Q: The target is a bacterial DUF433 domain-containing protein: MTKEYIEKRDGAYFIKGSRVSLDSIVYSFLEGVSPESIVQSFPVLTLEEVYGAITYYLANQTEIDDYLREGELLYEKLREASLKDNQSILEKVRKARQVTR

The starting nanobody, numbered sequentially, is: EVQLVESGGGLVQAGGSLRLFCAASGFTVSSATMAWLRQAPGKRREWVALITTGGTTQYADSVKDRFTISRDNAKNTVSLQMNSLKPEDTAIYFCARHLEGFRFLWGQGTQVTVSS

Folding the sequences together gives this model.
């Protein structure tokens, strides 16, 4: 029987039996971090589980890349909106300072 | 446990209106950026709308001026008012909460079907 390392829950991918997202492992791997170093950042995981997650990614790259892109694109929309929040706050501060002597 | 549960989906005629709700538990909806996305049959999930902690909203061009995202802090819900619905709005609609970086939490989805 093949061992399963990854499960999909609530529209996201997780290392089976944990709350560790596949995203975290894949981004570290793509940055060039070794599986041995990755596991030190996720003490709930074994080295086997880290390698299993990387293998799952490599076997399903199109699917997982598309999934990761969804989060990246949504984050960019969030960043754009947050910049507008900051601009509004700065204008209110400028108005308040103009009233003070 | 943090959860998002969508509701309010259904069948509606073109030109009609529908209001979706996203009930949050385990966190306060005002403490995180909340979003709606949708997935039509055979298509990629696409962004629809978001609302920031500061109350700033953004919409996809395809729904701008027809859809309104809002939140109700007393009921701890986020809603999507959908007006002037078109058959191309037919999709499963998902509520999402920003966690950190590129990571989001998703609900189970609610089906919206717009008949011509």
């Amino acid at each position: 029987m093949t061992k399963e390392y990854i499960e999909k829950r609530d529209g996201a991918y997780f290392i089976k039996g944990s709350r560790v997202s596949l995203d975290s492992i894949v981004y570290s791997f793509l940055e060039g971090v070794s599986p041995e170093s990755i596991v030190q950042s996720f003490p709930v995981l074994t080295l086997e589980e880290v390698y299993g997650a990387i293998t799952y990614y490599l076997a399903n790259q199109t699917e997982i890349d598309d999934y990761l892109r969804e989060g990246e694109l949504l984050y960019e929309k969030l960043r754009e909106a947050s910049l507008k929040d900051n601009q509004s706050i700065l204008e209110k501060v400028r108005k308040a300072r103009q009233v003070t002597r | 446990e943090v959860q998002l549960v969508e509701s309010g989906g259904g069948l509606v005629q073109a030109g009609g209106s529908l209001r979706l709700f996203c009930a949050a538990s385990g966190f306060t909806v005002s403490s995180a950026t909340m979003a709606w996305l949708r997935q039509a049959p055979g298509k990629r999930r696409e962004w629809v709308a978001l609302i920031t902690t500061g109350g700033t909203t953004q919409y996809a061009d395809s729904v701008k001026d027809r859809f309104t995202i809002s939140r109700d802090n007393a009921k701890n819900t986020v809603s999507l008012q959908m007006n002037s619905l078109k058959p191309e709005d037919t999709a499963i609609y998902f509520c999402a909460r920003h966690l950190e970086g590129f990571r989001f939490l998703w609900g189970q989805g609610t089906q919206v079907t717009v008949s011509s």

A: All structures and changes in binding here are computed predictions, not measurements.

Q: The first trial is T56R in the nanobody's CDR2, where threonine touches target A81 and hydrogen-bonds to D85. What happens?

A: It scores below the starting design, which stays. Arginine could in principle pair with aspartate, but the predicted pose is too uncertain to explain the result.

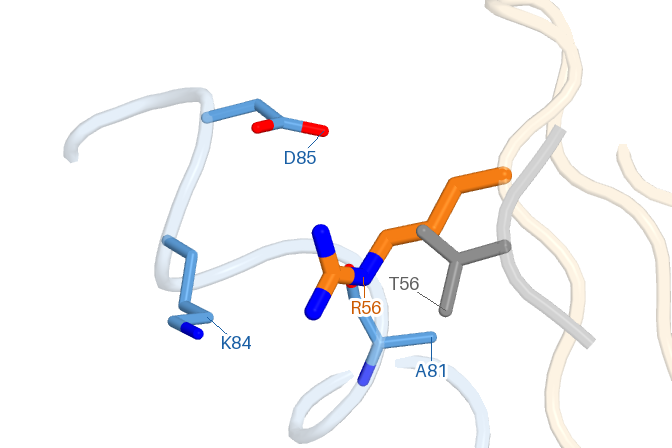
T56R near target A81, K84 and D85, with the old side chain gray, the new one orange and target residues blue. In every panel, a dashed line is a polar contact in that particular model; the discussion ignores those that don't recur across predictions.

Q: What about T33S in CDR1, where threonine rests against target L78?

A: This scores above the start and becomes the best design so far. Serine still touches L78, so the contacts give no clear reason; losing a methyl group may ease a tight fit.

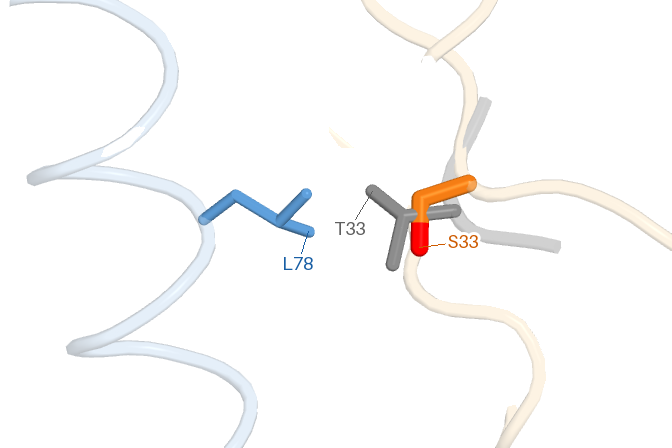
T33S beside target L78.

Q: Next is Q58A/L105K. The CDR2 glutamine lies against target A81, and the CDR3 leucine against D10.

A: The pair scores above the best design so far and is kept. Alanine only grazes A81, while lysine forms a salt bridge with D10. That pairing may help, but neither swap can be credited separately.

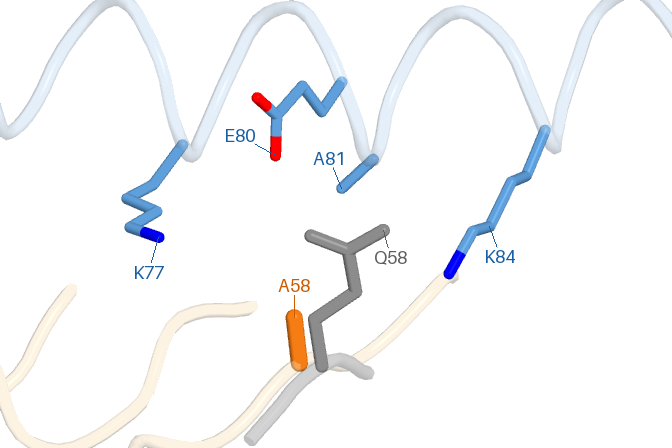
Q58A with target K77, E80, A81 and K84.

Q: CDR3's H98 sits against target Y75 and L78. How does H98F fare?

A: It scores below, so histidine stays. Phenylalanine keeps those neighbors and adds target L74, while nanobody W106 reaches D10. The added contacts don't explain the drop; perhaps the smaller, polar ring fits better.

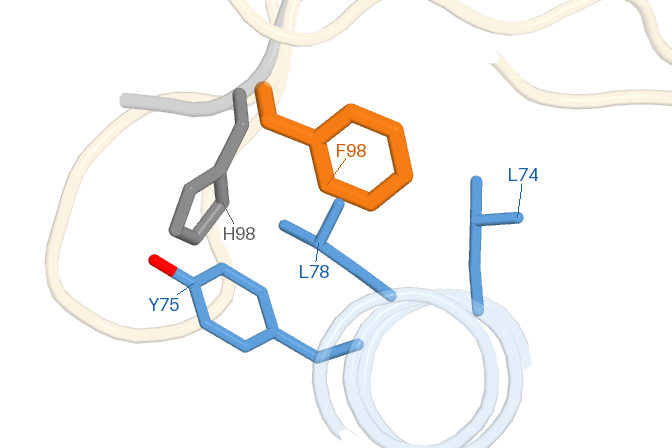
H98F with target L74, Y75 and L78.

Q: And F104K, replacing a CDR3 ring that lies on target G71, L74 and Y75?

A: That scores far below and is dropped, with no reliable pose. A charged side chain probably suits this largely nonpolar helix face poorly.

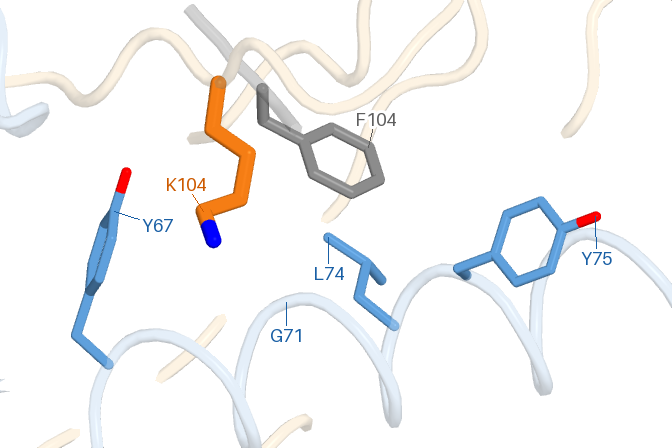
F104K with target Y67, G71, L74 and Y75.

Q: In T52N/F102M, CDR2's threonine touches target A81 and hydrogen-bonds to D85, while CDR3's phenylalanine meets Y27, E72 and Y75. The result?

A: Far below the best design so far. Asparagine keeps the D85 bond but leaves A81; methionine keeps the ring's neighbors and adds G71. Other contacts shift, with nanobody H98 losing target Y75. Either swap could be disturbing the fit, and neither is kept.

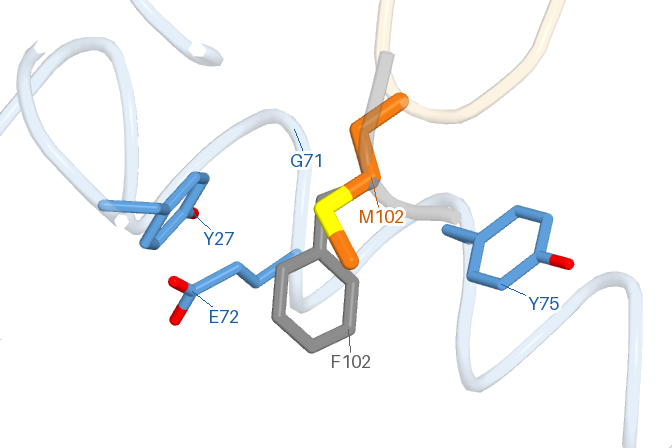
F102M with target Y27, G71, E72 and Y75.

Q: G101I/F104N changes a CDR3 glycine that skims target Y75, and the ring on G71, L74 and Y75. How does it do?

A: It scores far below and is discarded, and its placement is uncertain. Losing the ring fits the F104K result, though isoleucine might also strain a loop shaped around glycine.

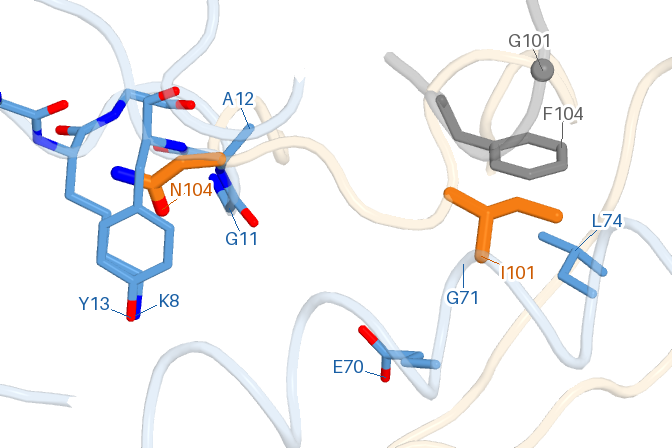
G101I/F104N overlaid on the earlier design's pose, with target residues including G11, E70, G71 and L74.

Q: Now A35L/T56R. CDR1's alanine touches target L74; the threonine touches A81 and K84 and hydrogen-bonds to D85.

A: This scores below and is set aside. Leucine stays on L74 and arginine forms a salt bridge with D85, but nanobody F104 loses target Y75. The bridge may not make up for disturbed packing or arginine's closeness to positively charged K84.

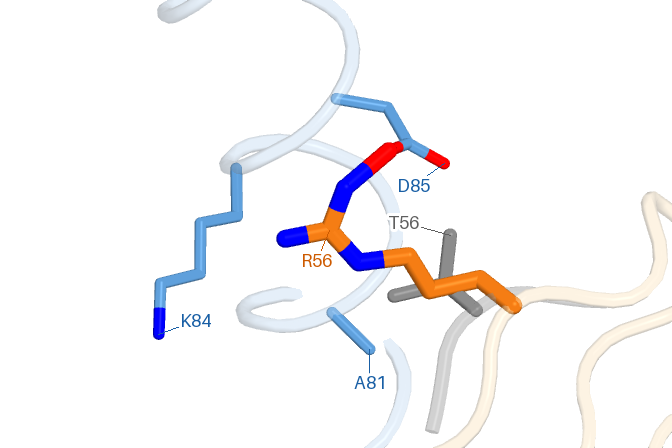
T56R with target A81, K84 and D85.

Q: What does G55Y do, at a CDR2 glycine that only brushes target D85?

A: It scores level with the best design so far, which stands. Tyrosine hardly reaches D85 either, suggesting this position lies outside the main interface.

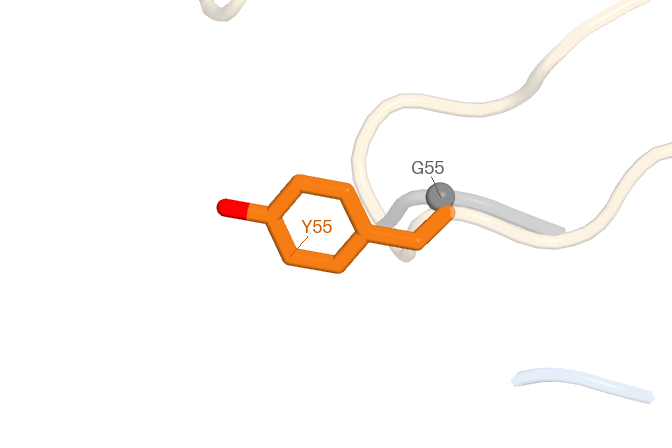
G55Y, with no target residue near enough to draw.

Q: Nanobody K105 has a salt bridge to target D10. What comes of K105Y?

A: The variant scores below, so lysine stays. Tyrosine hydrogen-bonds to D10 instead, and its rigid ring may suit this target loop less well than a flexible chain.

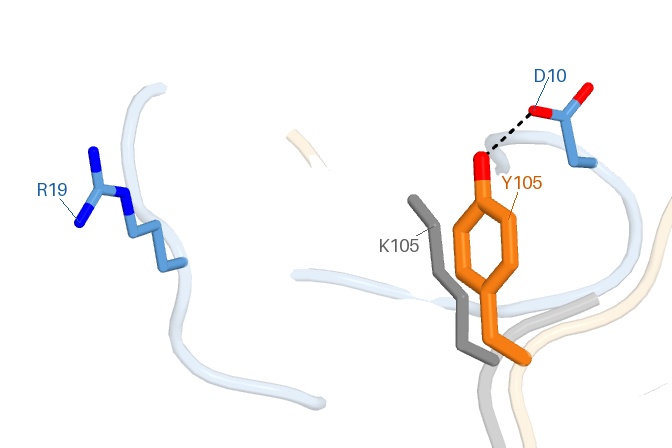
K105Y with target D10 and R19.

Q: T52G/T56V replaces both CDR2 threonines that touch target A81 and hydrogen-bond to D85; T56 also meets K84. Where does it land?

A: Below the best design so far, so both remain. Glycine makes no lasting contact, valine keeps only A81, and nanobody F104 loses target Y75. Removing the hydroxyls that bond to D85 is a likely cost.

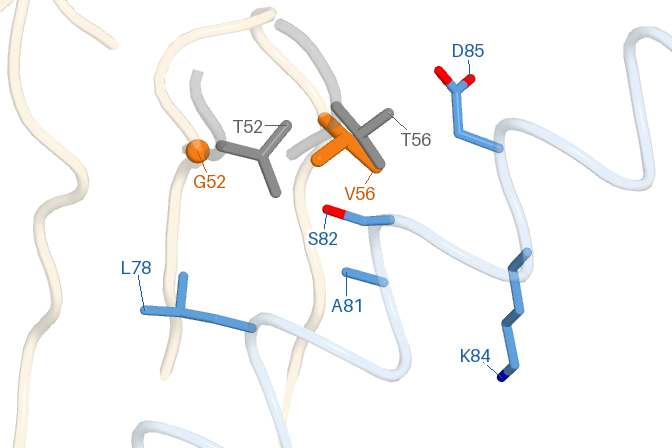
T52G/T56V with target L78, A81, S82, K84 and D85.

Q: What about S33T/K105L, at the serine on target L78 and the lysine paired with D10?

A: Restoring these starting residues scores below and is not kept. Threonine still meets L78, while leucine scarcely reaches D10. Undoing the earlier serine gain could account for this, so lysine's share is unclear.

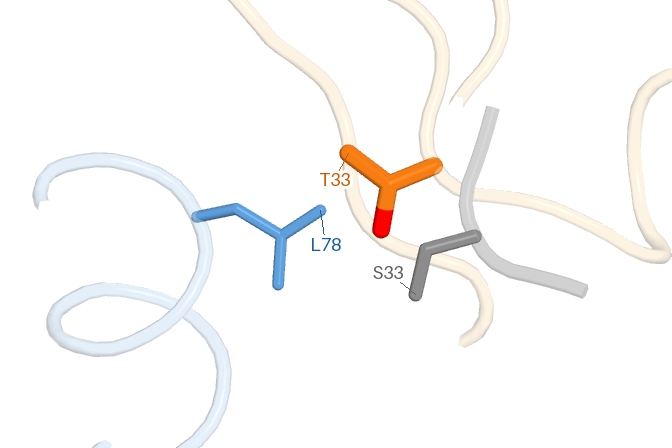
S33T beside target L78.

Q: Then F102E, at the CDR3 ring among target Y27, E72 and Y75?

A: It scores far below, yields no dependable pose and is dropped. Glutamate would give up aromatic packing and bring negative charge near E72, both plausible penalties.

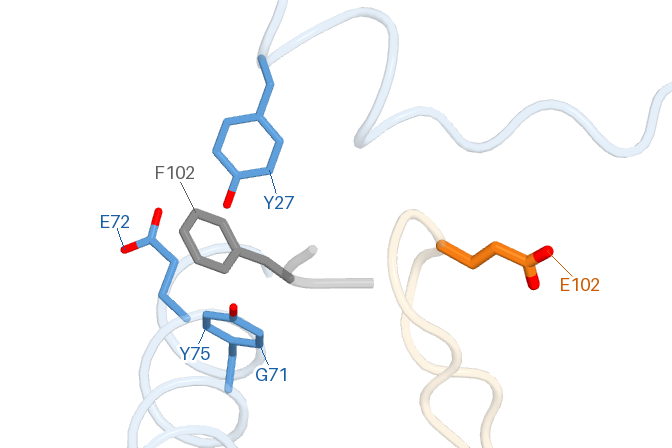
F102E overlaid on the earlier design's pose, with target Y27, G71, E72 and Y75.

Q: In L50M/R103T, CDR2's leucine touches target K77 and L78, and CDR3's arginine lies against D23. How do they fare?

A: Together they score far above and become the best design so far. Methionine adds target L74, which nanobody A35 leaves, and threonine hydrogen-bonds to D23. Nanobody L99 now meets target F14, and K105 lies against D10 and F14. Flexible methionine may fit the helix better, and shorter threonine may let CDR3 settle, but their effects can't be separated.

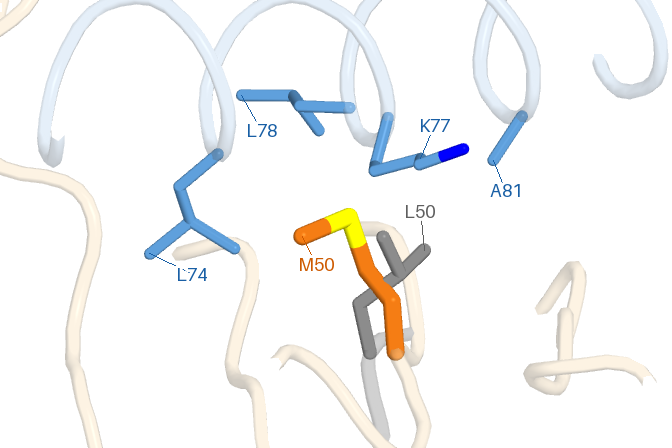
L50M with target L74, K77, L78 and A81.

Q: Next, T52I/L99V. The threonine touches target A81 and bonds to D85; CDR3's leucine rests on F14.

A: The pair scores far below and is left behind. Isoleucine touches L78, A81 and D85 but cannot make the hydrogen bond, and shorter valine loses F14. Either loss could matter.

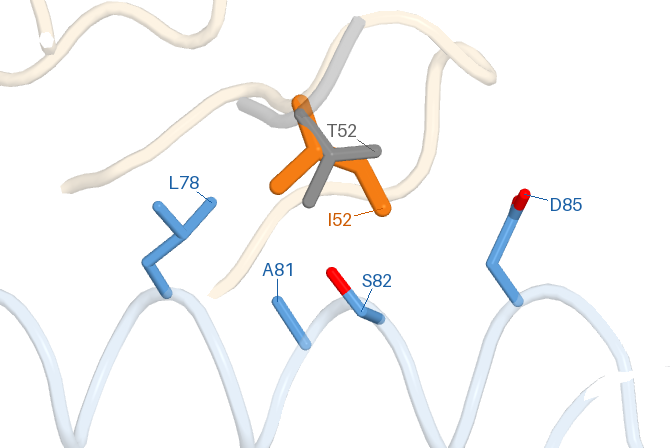
T52I with target L78, A81, S82 and D85.

Q: And S33P, at the CDR1 serine against target L78?

A: Proline scores far below serine, which stays. It still touches L78, so the cause may lie in the backbone, which proline constrains and deprives of a hydrogen-bond donor.

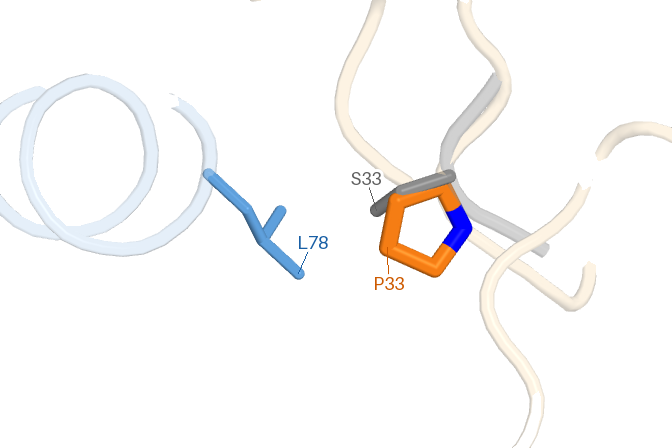
S33P beside target L78.

Q: What does K105L do by itself, with the nanobody's lysine lying against target D10 and F14?

A: It scores above the best design so far and takes its place. Leucine keeps both contacts. Lysine had no salt bridge left in this design, so a nonpolar side chain probably suits the spot beside F14 better.

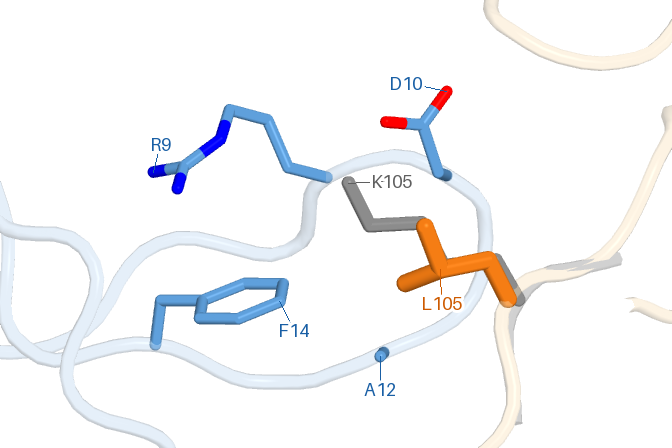
K105L with target R9, D10, A12 and F14.

Q: How about F104W, at the CDR3 ring on target G71, L74 and Y75?

A: The two score about the same, and phenylalanine stays. Tryptophan keeps those contacts, adds L78 and hydrogen-bonds to the G71 backbone. The site seems to accept either aromatic ring, without rewarding the extra contacts.

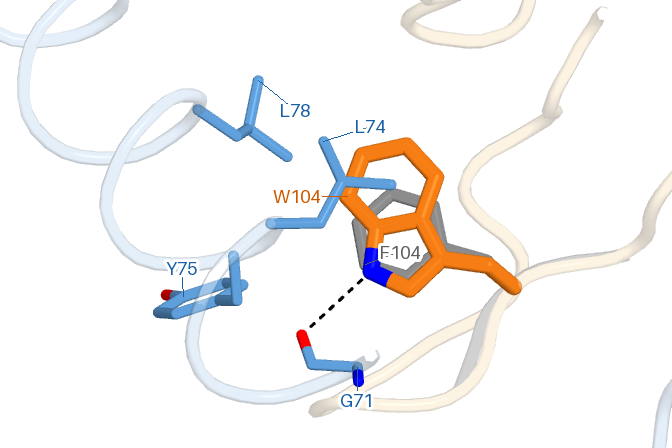
F104W with target G71, L74, Y75 and L78.

Q: Which design is best overall?

A: The one carrying T33S/L50M/Q58A/R103T, with position 105 back to leucine. It scores far above the start, with a confidently predicted interface.

Its sequence is: EVQLVESGGGLVQAGGSLRLFCAASGFTVSSASMAWLRQAPGKRREWVAMITTGGTTAYADSVKDRFTISRDNAKNTVSLQMNSLKPEDTAIYFCARHLEGFTFLWGQGTQVTVSS

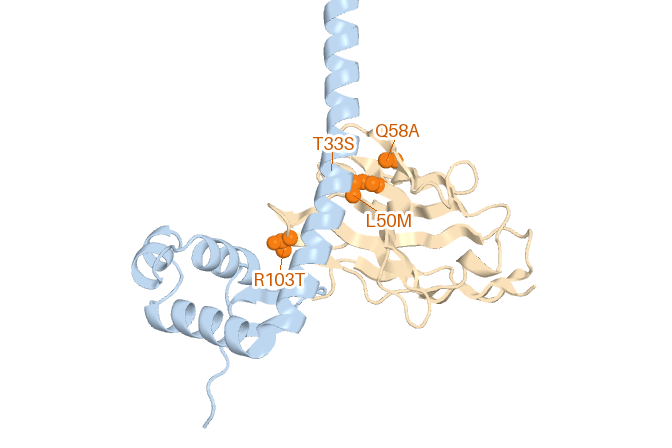
The final complex, with the target pale blue, the nanobody pale orange and side chains that differ from the start as orange spheres.

Q: What does this target want from a binder?

A: The predictions favor nonpolar cover for the target helix around L74, Y75 and L78, supplied by nanobody L37, W47, M50 and aromatic rings at 102 and 104. Nearby, they prefer serine at 33 and histidine at 98.

Threonines at 52 and 56 hydrogen-bond to target D85, and one at 103 to D23, although the gain at 103 came together with M50. Leucines at 99 and 105 cover target F14, with the preference at 105 seen only once that contact forms. Framework R45 pairs with target E70, and W106 bonds to the D10 backbone, though neither was varied.

The predictions argue against charge at 102 or 104, proline at 33, arginine at 56, tyrosine at 105 and stripping CDR2 of its hydroxyls. An added contact or salt bridge does not by itself mean better predicted binding.